# Designing a minibinder against SecB

The surface covered by this binder lies where the first strand of the target runs beside a helical stretch, offering backbone, hydrophobic side chains and several positive charges. The target is SecB, a protein-export chaperone from Neisseriales.

Target sequence: MKIKLIRTFAEEFSLSSLNEDLERDEISFTTFTAASSFSPSRFFIGFNLTLRIEEQNQFAVKYLAEFESDSEATPEVLENNSFVQVNAPAIAYPFLRAFIATIMLNAGYEPPMLPAVNFQALYQKRVSSKNKDNT

Starting minibinder, 94 residues: MRVLRIEVSSKNGDPPFDMSLREDEDPKKPKELVFEEGNGPPDFSGKIAEAFASLLNLPFNSPEFKEKLKQVIEVIKELAKEEGLDPVDIKIEQ

Backbone model:
């Protein structure tokens, strides 16, 4: 399978007062995969990220990376493909990191340190949860 | 079209992981970042792909690109060492 990064963009983002549900030094981070409804060979890798900014604020973003595949990108194919679920997020993550750094600098904050992410571990955990649900 | 291709393979017989950064001679066309699935460990290939993707925003063959490429090669070697794949064969084609 070959994939090509087409573009990255923030679908939405906000800087706001700290939400009480976000623990003090914490980051909330999830990934998702979506087939494109506009092309049978395109898909998105999405990031939902919320992080604390200094003492009183939080930043939240839904960030997307669009990929084109050399094969058909149905939801079933995407979900079961470790290259898509591990390598595609790993490719897109530096762009999210750069976006956040740029936005935070322009907003008058020090750029936050994003953690290293083990996308293989995230995928393995998701697959294990599905097997428990007997899918 | 100008192409930087990096192929990483291990003495342990792990299959190659292949990445290319492609720049069309038409300056209006965007750079392309293409990854081909290998049979290597997904975590290792994902970290290498992340390092390689850092080159996308730099003008091809600029001094900044050349310096970053050296850093990317060193990152690949260090990641391979951490994964117990050292020594690795790194093929670079331009």

All structures here are predictions, and each verdict on binding comes from assessing a predicted interface, not from an experiment. Each candidate is made from the template, the best design so far, and compared with it. The first template is the starting design, which has no reliable placement on SecB.

## E32P + F35I + E50S

What follows if the binder takes proline and isoleucine in its third strand and serine in its first helix? The candidate ranks lower. Proline lacks the backbone NH used in strand pairing, a possible cost, but neither design docks reliably enough to tell.

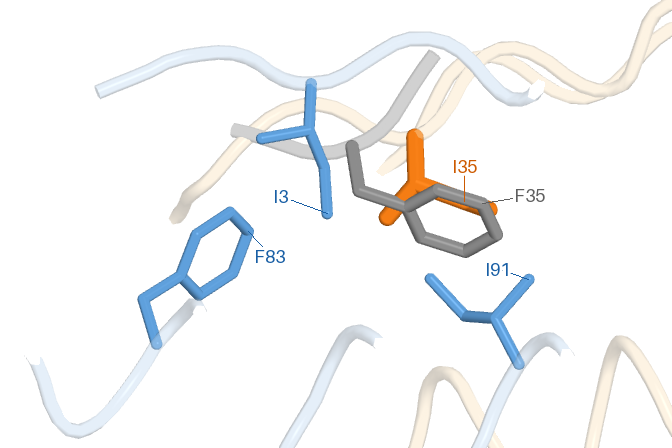
F35I near target Ile3, Phe83 and Ile91, with the old side chain gray, the new one orange and target residues blue. In every panel, a dashed line is a polar contact in that particular model; the description keeps to bonds found in a majority of the models.

## F35L + E37D + E50Q

How about leucine in that strand, a shorter acid in the following loop and a neutral amide in the helix? The modelled interaction gets weaker. An aromatic ring and a negative charge disappear together, and no dependable contacts show whether either matters.

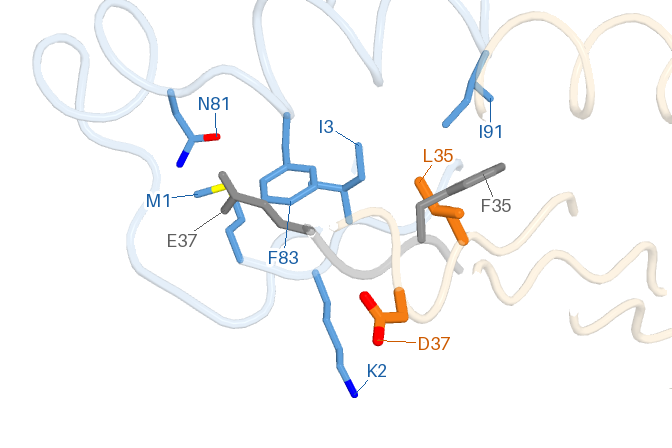
F35L and E37D with target Met1, Lys2, Ile3, Asn81, Phe83 and Ile91.

## E32Q + F35Y

Do two conservative strand changes make a difference? They do: this candidate ranks lower. Glutamine removes a charge and tyrosine adds a hydroxyl to the ring, but the placement stays too uncertain to explain the loss.

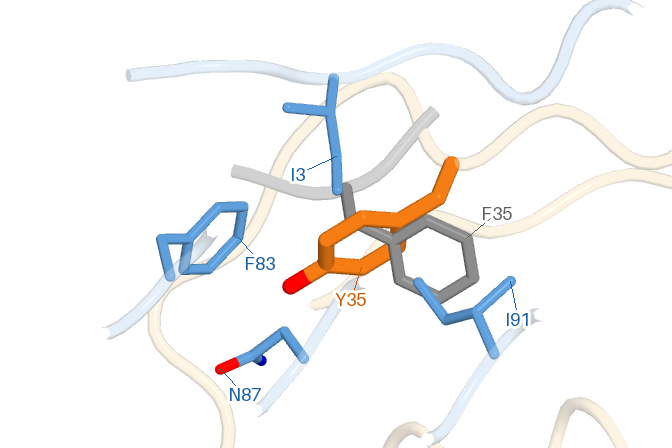
F35Y with target Ile3, Phe83, Asn87 and Ile91.

## E32M + V34Y + E50L

What if two binder glutamates turn hydrophobic and Val34 becomes tyrosine? The predicted interaction weakens. Nonpolar surface generally helps only when it meets a matching patch, and no convincing fit emerges here.

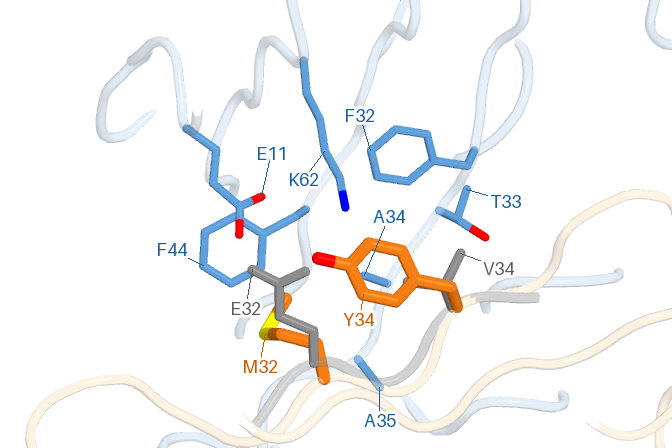
V34Y and E32M, old binder overlaid on the new pose, with target residues including Phe32, Thr33 and Phe44.

## E32Q + L33F + F35V

Suppose the strand's phenylalanine moves from 35 to 33, leaving valine behind, while Glu32 is neutralized? The result ranks lower. Valine suits strands but offers less packing surface than a ring; with docking unresolved, that is only a possible reason.

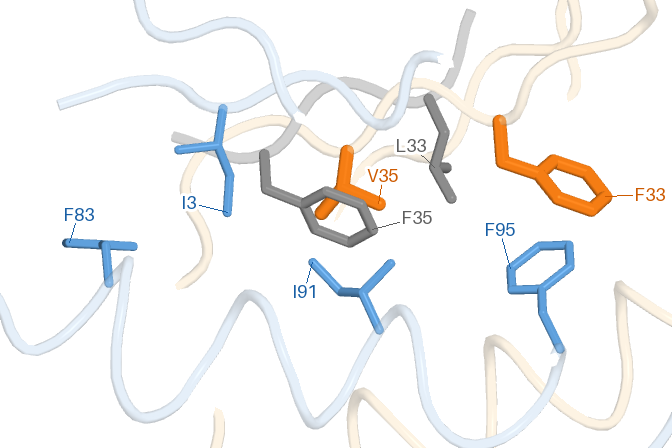
F35V and L33F with target Ile3, Phe83, Ile91 and Phe95.

## M1S + Q71E

What do serine at the binder's first position and glutamate in its second helix do? The ranking is about the same. The binder grows more polar without finding a definite site, and the template stays.

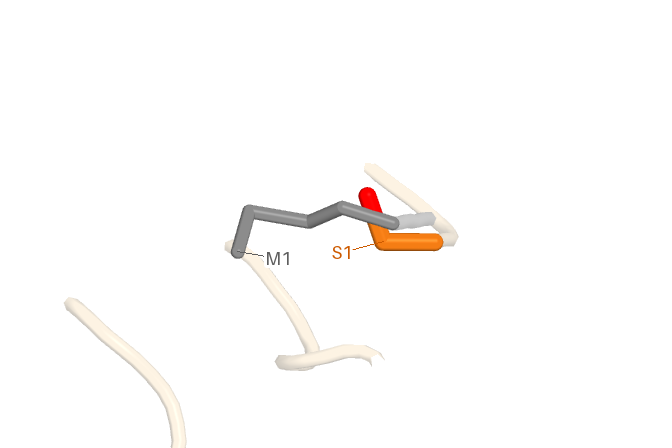
M1S, old binder overlaid on the new pose, with no target residue near enough to draw.

## L33F + E37I

How does a ring at strand position 33 fare alongside isoleucine at loop position 37? The modelled interaction is weaker. Both add hydrophobic bulk, but there are no trustworthy contacts to account for the result.

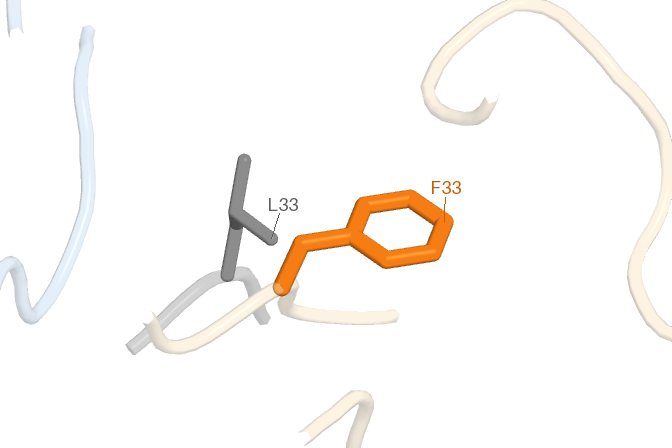
L33F, old binder overlaid on the new pose, with no target residue in range.

## L33I + F35R + S45G

And isoleucine and arginine in the strand, with glycine in the first helix? This combination ranks lower. A charge replaces a nonpolar ring, and glycine tends to loosen helices. Either might hurt, though the binder's position remains unsettled.

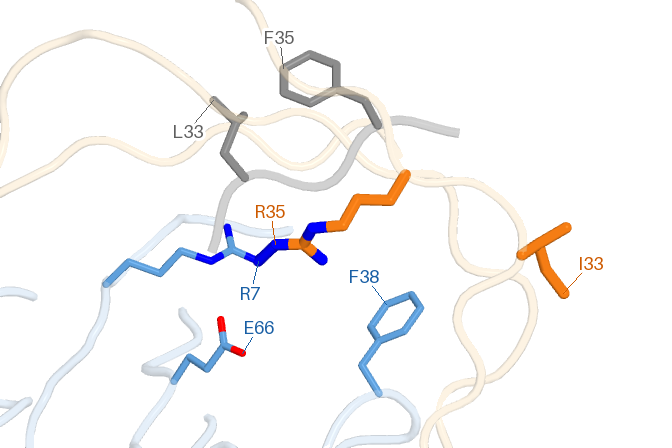
F35R and L33I, old binder overlaid on the new pose, with target Arg7, Phe38 and Glu66.

## E32G + G46R + A53M

What comes of removing the side chain at strand position 32 while lengthening two in the first helix? The computed interaction gets weaker. Glycine is a poor strand former, but the uncertain docking leaves the cause open.

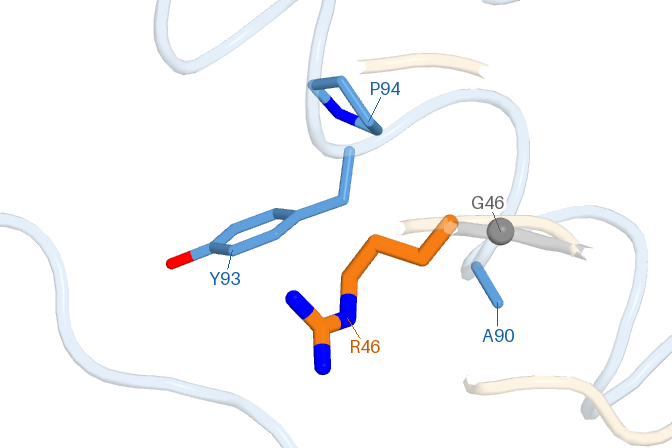
G46R, old binder overlaid on the new pose, with target Ala90, Tyr93 and Pro94.

## E32R + A49H + A53S

What if the charge at 32 is reversed and two helix alanines become polar? The candidate falls below the template. The helix gives up some hydrophobic character, although no reliable interface ties that to the outcome.

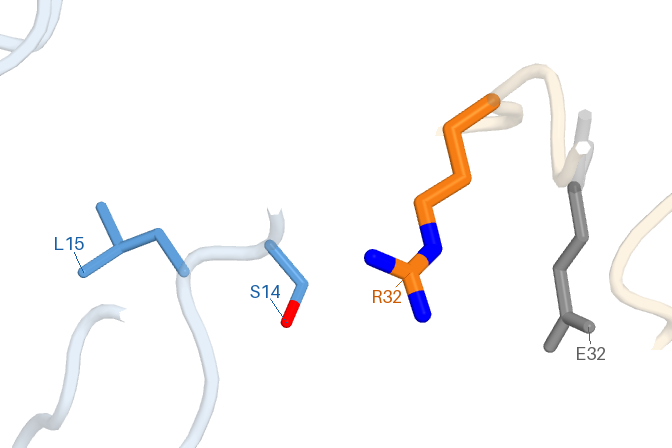
E32R, old binder overlaid on the new pose, with target Ser14 and Leu15.

## V34E + G46N

How do an acid in the strand and an amide in the helix compare? They rank lower. Glutamate favors strands less than valine does, but again the model cannot place the binder with confidence. The starting design remains the template.

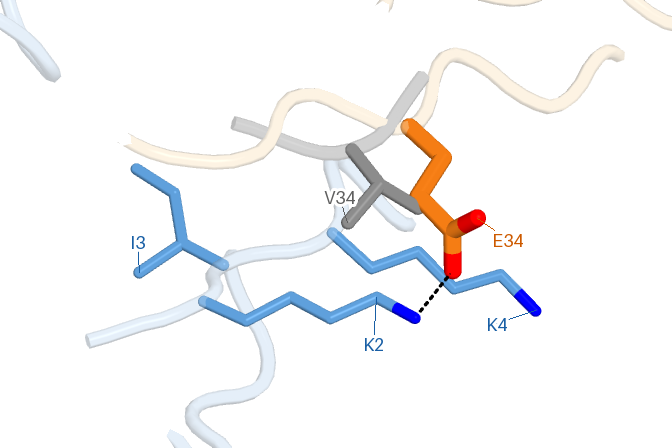
V34E with target Lys2, Ile3 and Lys4.

## P15K + P42A

What happens when two binder prolines are replaced, one in a loop and one in the first helix? The candidate ranks higher and becomes the template.

Where there was no dependable placement, contacts can now be read. Binder Ala42 brushes target Val86 and Asn87, while Lys15 makes no lasting contact. Such a light touch hardly explains the gain. Removing proline may let the backbone settle differently, but the two changes cannot be credited separately.

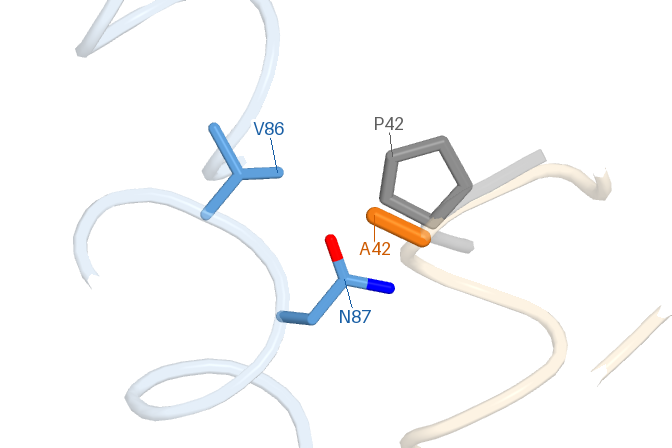
P42A, old binder overlaid on the new pose, with target Val86 and Asn87.

## N12S + S45Y + A53I

What about serine in a loop, with tyrosine and isoleucine in the first helix? The modelled interaction gets much stronger, and all three changes carry forward.

Binder Ser45 only grazed target Asn87, whereas Tyr45 rests against Phe83 and Ile91. Two turns along, binder Ala53 just reached target Phe95, whereas Ile53 packs against both Pro94 and Phe95. The larger side chains plausibly cover hydrophobic surface that the small ones left exposed.

Other positions gain too: binder Glu37 now hydrogen-bonds to the backbone of target Met1, and binder Ala42 packs against target Asn87. Position 12 has no steady contact before or after. The helix changes are the likelier cause, but neither is tested alone.

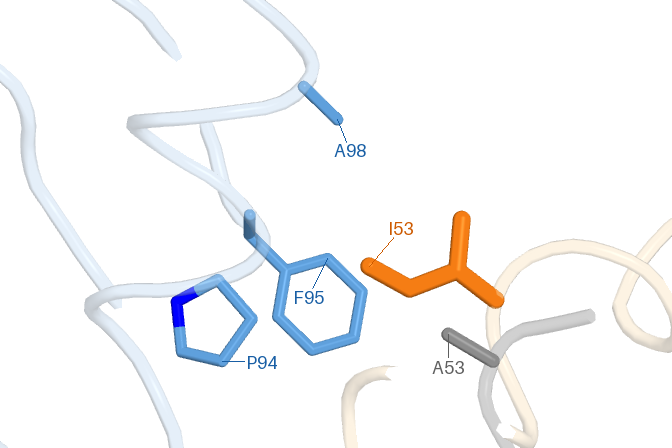
A53I with target Pro94, Phe95 and Ala98.

## S9F + P41G + V75R

What is the effect of phenylalanine in the first strand, glycine just before the first helix and arginine in the second helix? This candidate ranks higher and takes over as the template.

None of the three old residues held a steady contact with SecB, and among the new ones only Gly41 makes one, lightly touching target Asn87. The contacts leave the gain largely unexplained. A more flexible entry into the helix, or an effect on the binder's own fold, is possible.

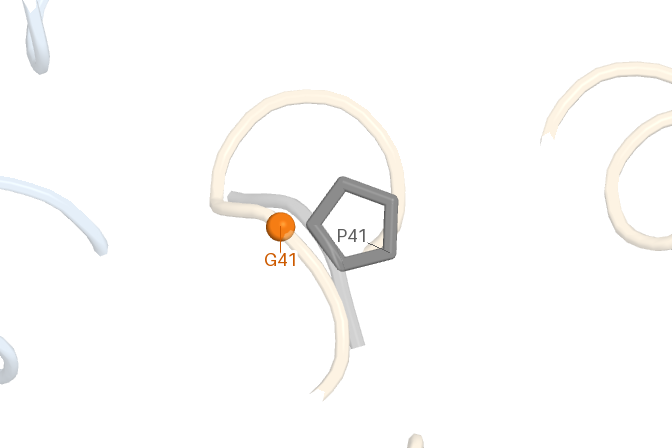
P41G, with no target residue close enough to draw.

## A49G + E50D

What if two neighboring helix residues each lose one carbon? The predicted interaction weakens, so the template is kept.

Binder Ala49 packed against target Ile91; Gly49 loses that contact and only skims Pro94. Binder Asp50, like Glu50 before it, packs against target Pro94 and forms a salt bridge with Arg97. The missing methyl group is therefore the more visible loss, although both new residues also favor helices less than the old ones.

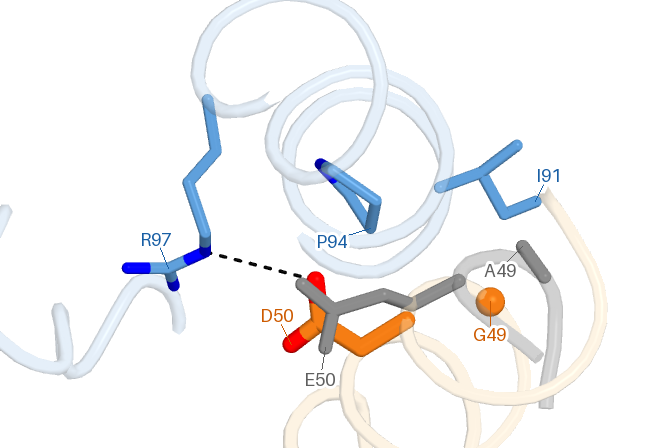
E50D and A49G with target Ile91, Pro94 and Arg97.

## F35V + E37W + A42S

How does the template respond to valine in the strand, tryptophan in the loop and serine in the helix? The candidate ranks far lower, and the binder no longer has a reliable placement.

In the template, binder Phe35 makes a backbone hydrogen bond with target Ile3 and packs against Ile91. Binder Glu37 bonds to the backbone of target Met1 and lies against Met1 and Phe83, while binder Ala42 packs against target Val86 and Asn87. Valine may be too short to replace the ring, tryptophan too bulky and serine too polar. With three contact points altered together, the loss cannot be assigned to one.

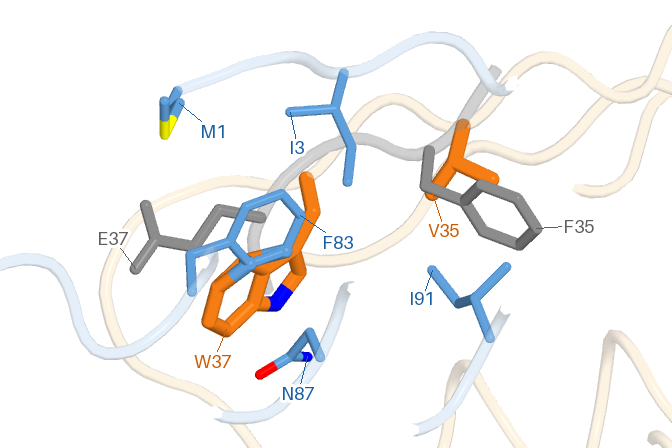
F35V and E37W with target Met1, Ile3, Phe83, Asn87 and Ile91.

## What this target wants

The best design carries S9F + N12S + P15K + P41G + P42A + S45Y + A53I + V75R. It ranks far above the start, and its interface is predicted with confidence.

Final sequence: MRVLRIEVFSKSGDKPFDMSLREDEDPKKPKELVFEEGNGGADFYGKIAEAFISLLNLPFNSPEFKEKLKQVIERIKELAKEEGLDPVDIKIEQ

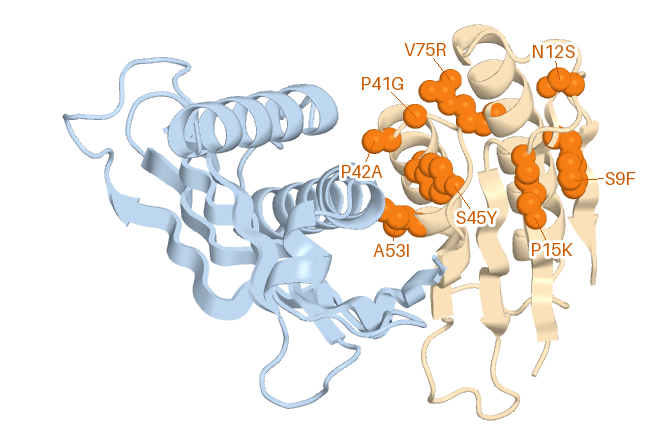
The whole final complex, target pale blue and binder pale orange, with side chains that differ from the start as orange spheres.

The predictions favor a binder strand paired with the target's first strand. Binder Leu33, Phe35 and Glu37 make backbone hydrogen bonds with target Leu5, Ile3 and Met1, respectively. Hydrophobic side chains suit 33 and 35, which reach target Phe95 and Ile91. On the strand's other face, binder Val34 packs against target Lys2 and Lys4, and an acid at 32 forms a salt bridge with Lys4.

They also favor a binder helix with a largely nonpolar face: alanine at 42 against target Val86 and Asn87, an aromatic at 45 against Phe83 and Ile91, alanine at 49 against Ile91, isoleucine at 53 against Pro94 and Phe95, and leucine at 56 against Phe95. An acid at 50 pairs with target Arg97.

The models argue against glycine at 49 and against disturbing the strand. Every candidate that replaces binder Glu32, Phe35 or Glu37 ranks lower, though always with other changes present and without a reliable placement. Positive charge near the target's lysines also looks worth avoiding: binder Arg22 still sits close to target Lys2, a possible repulsion that remains untested.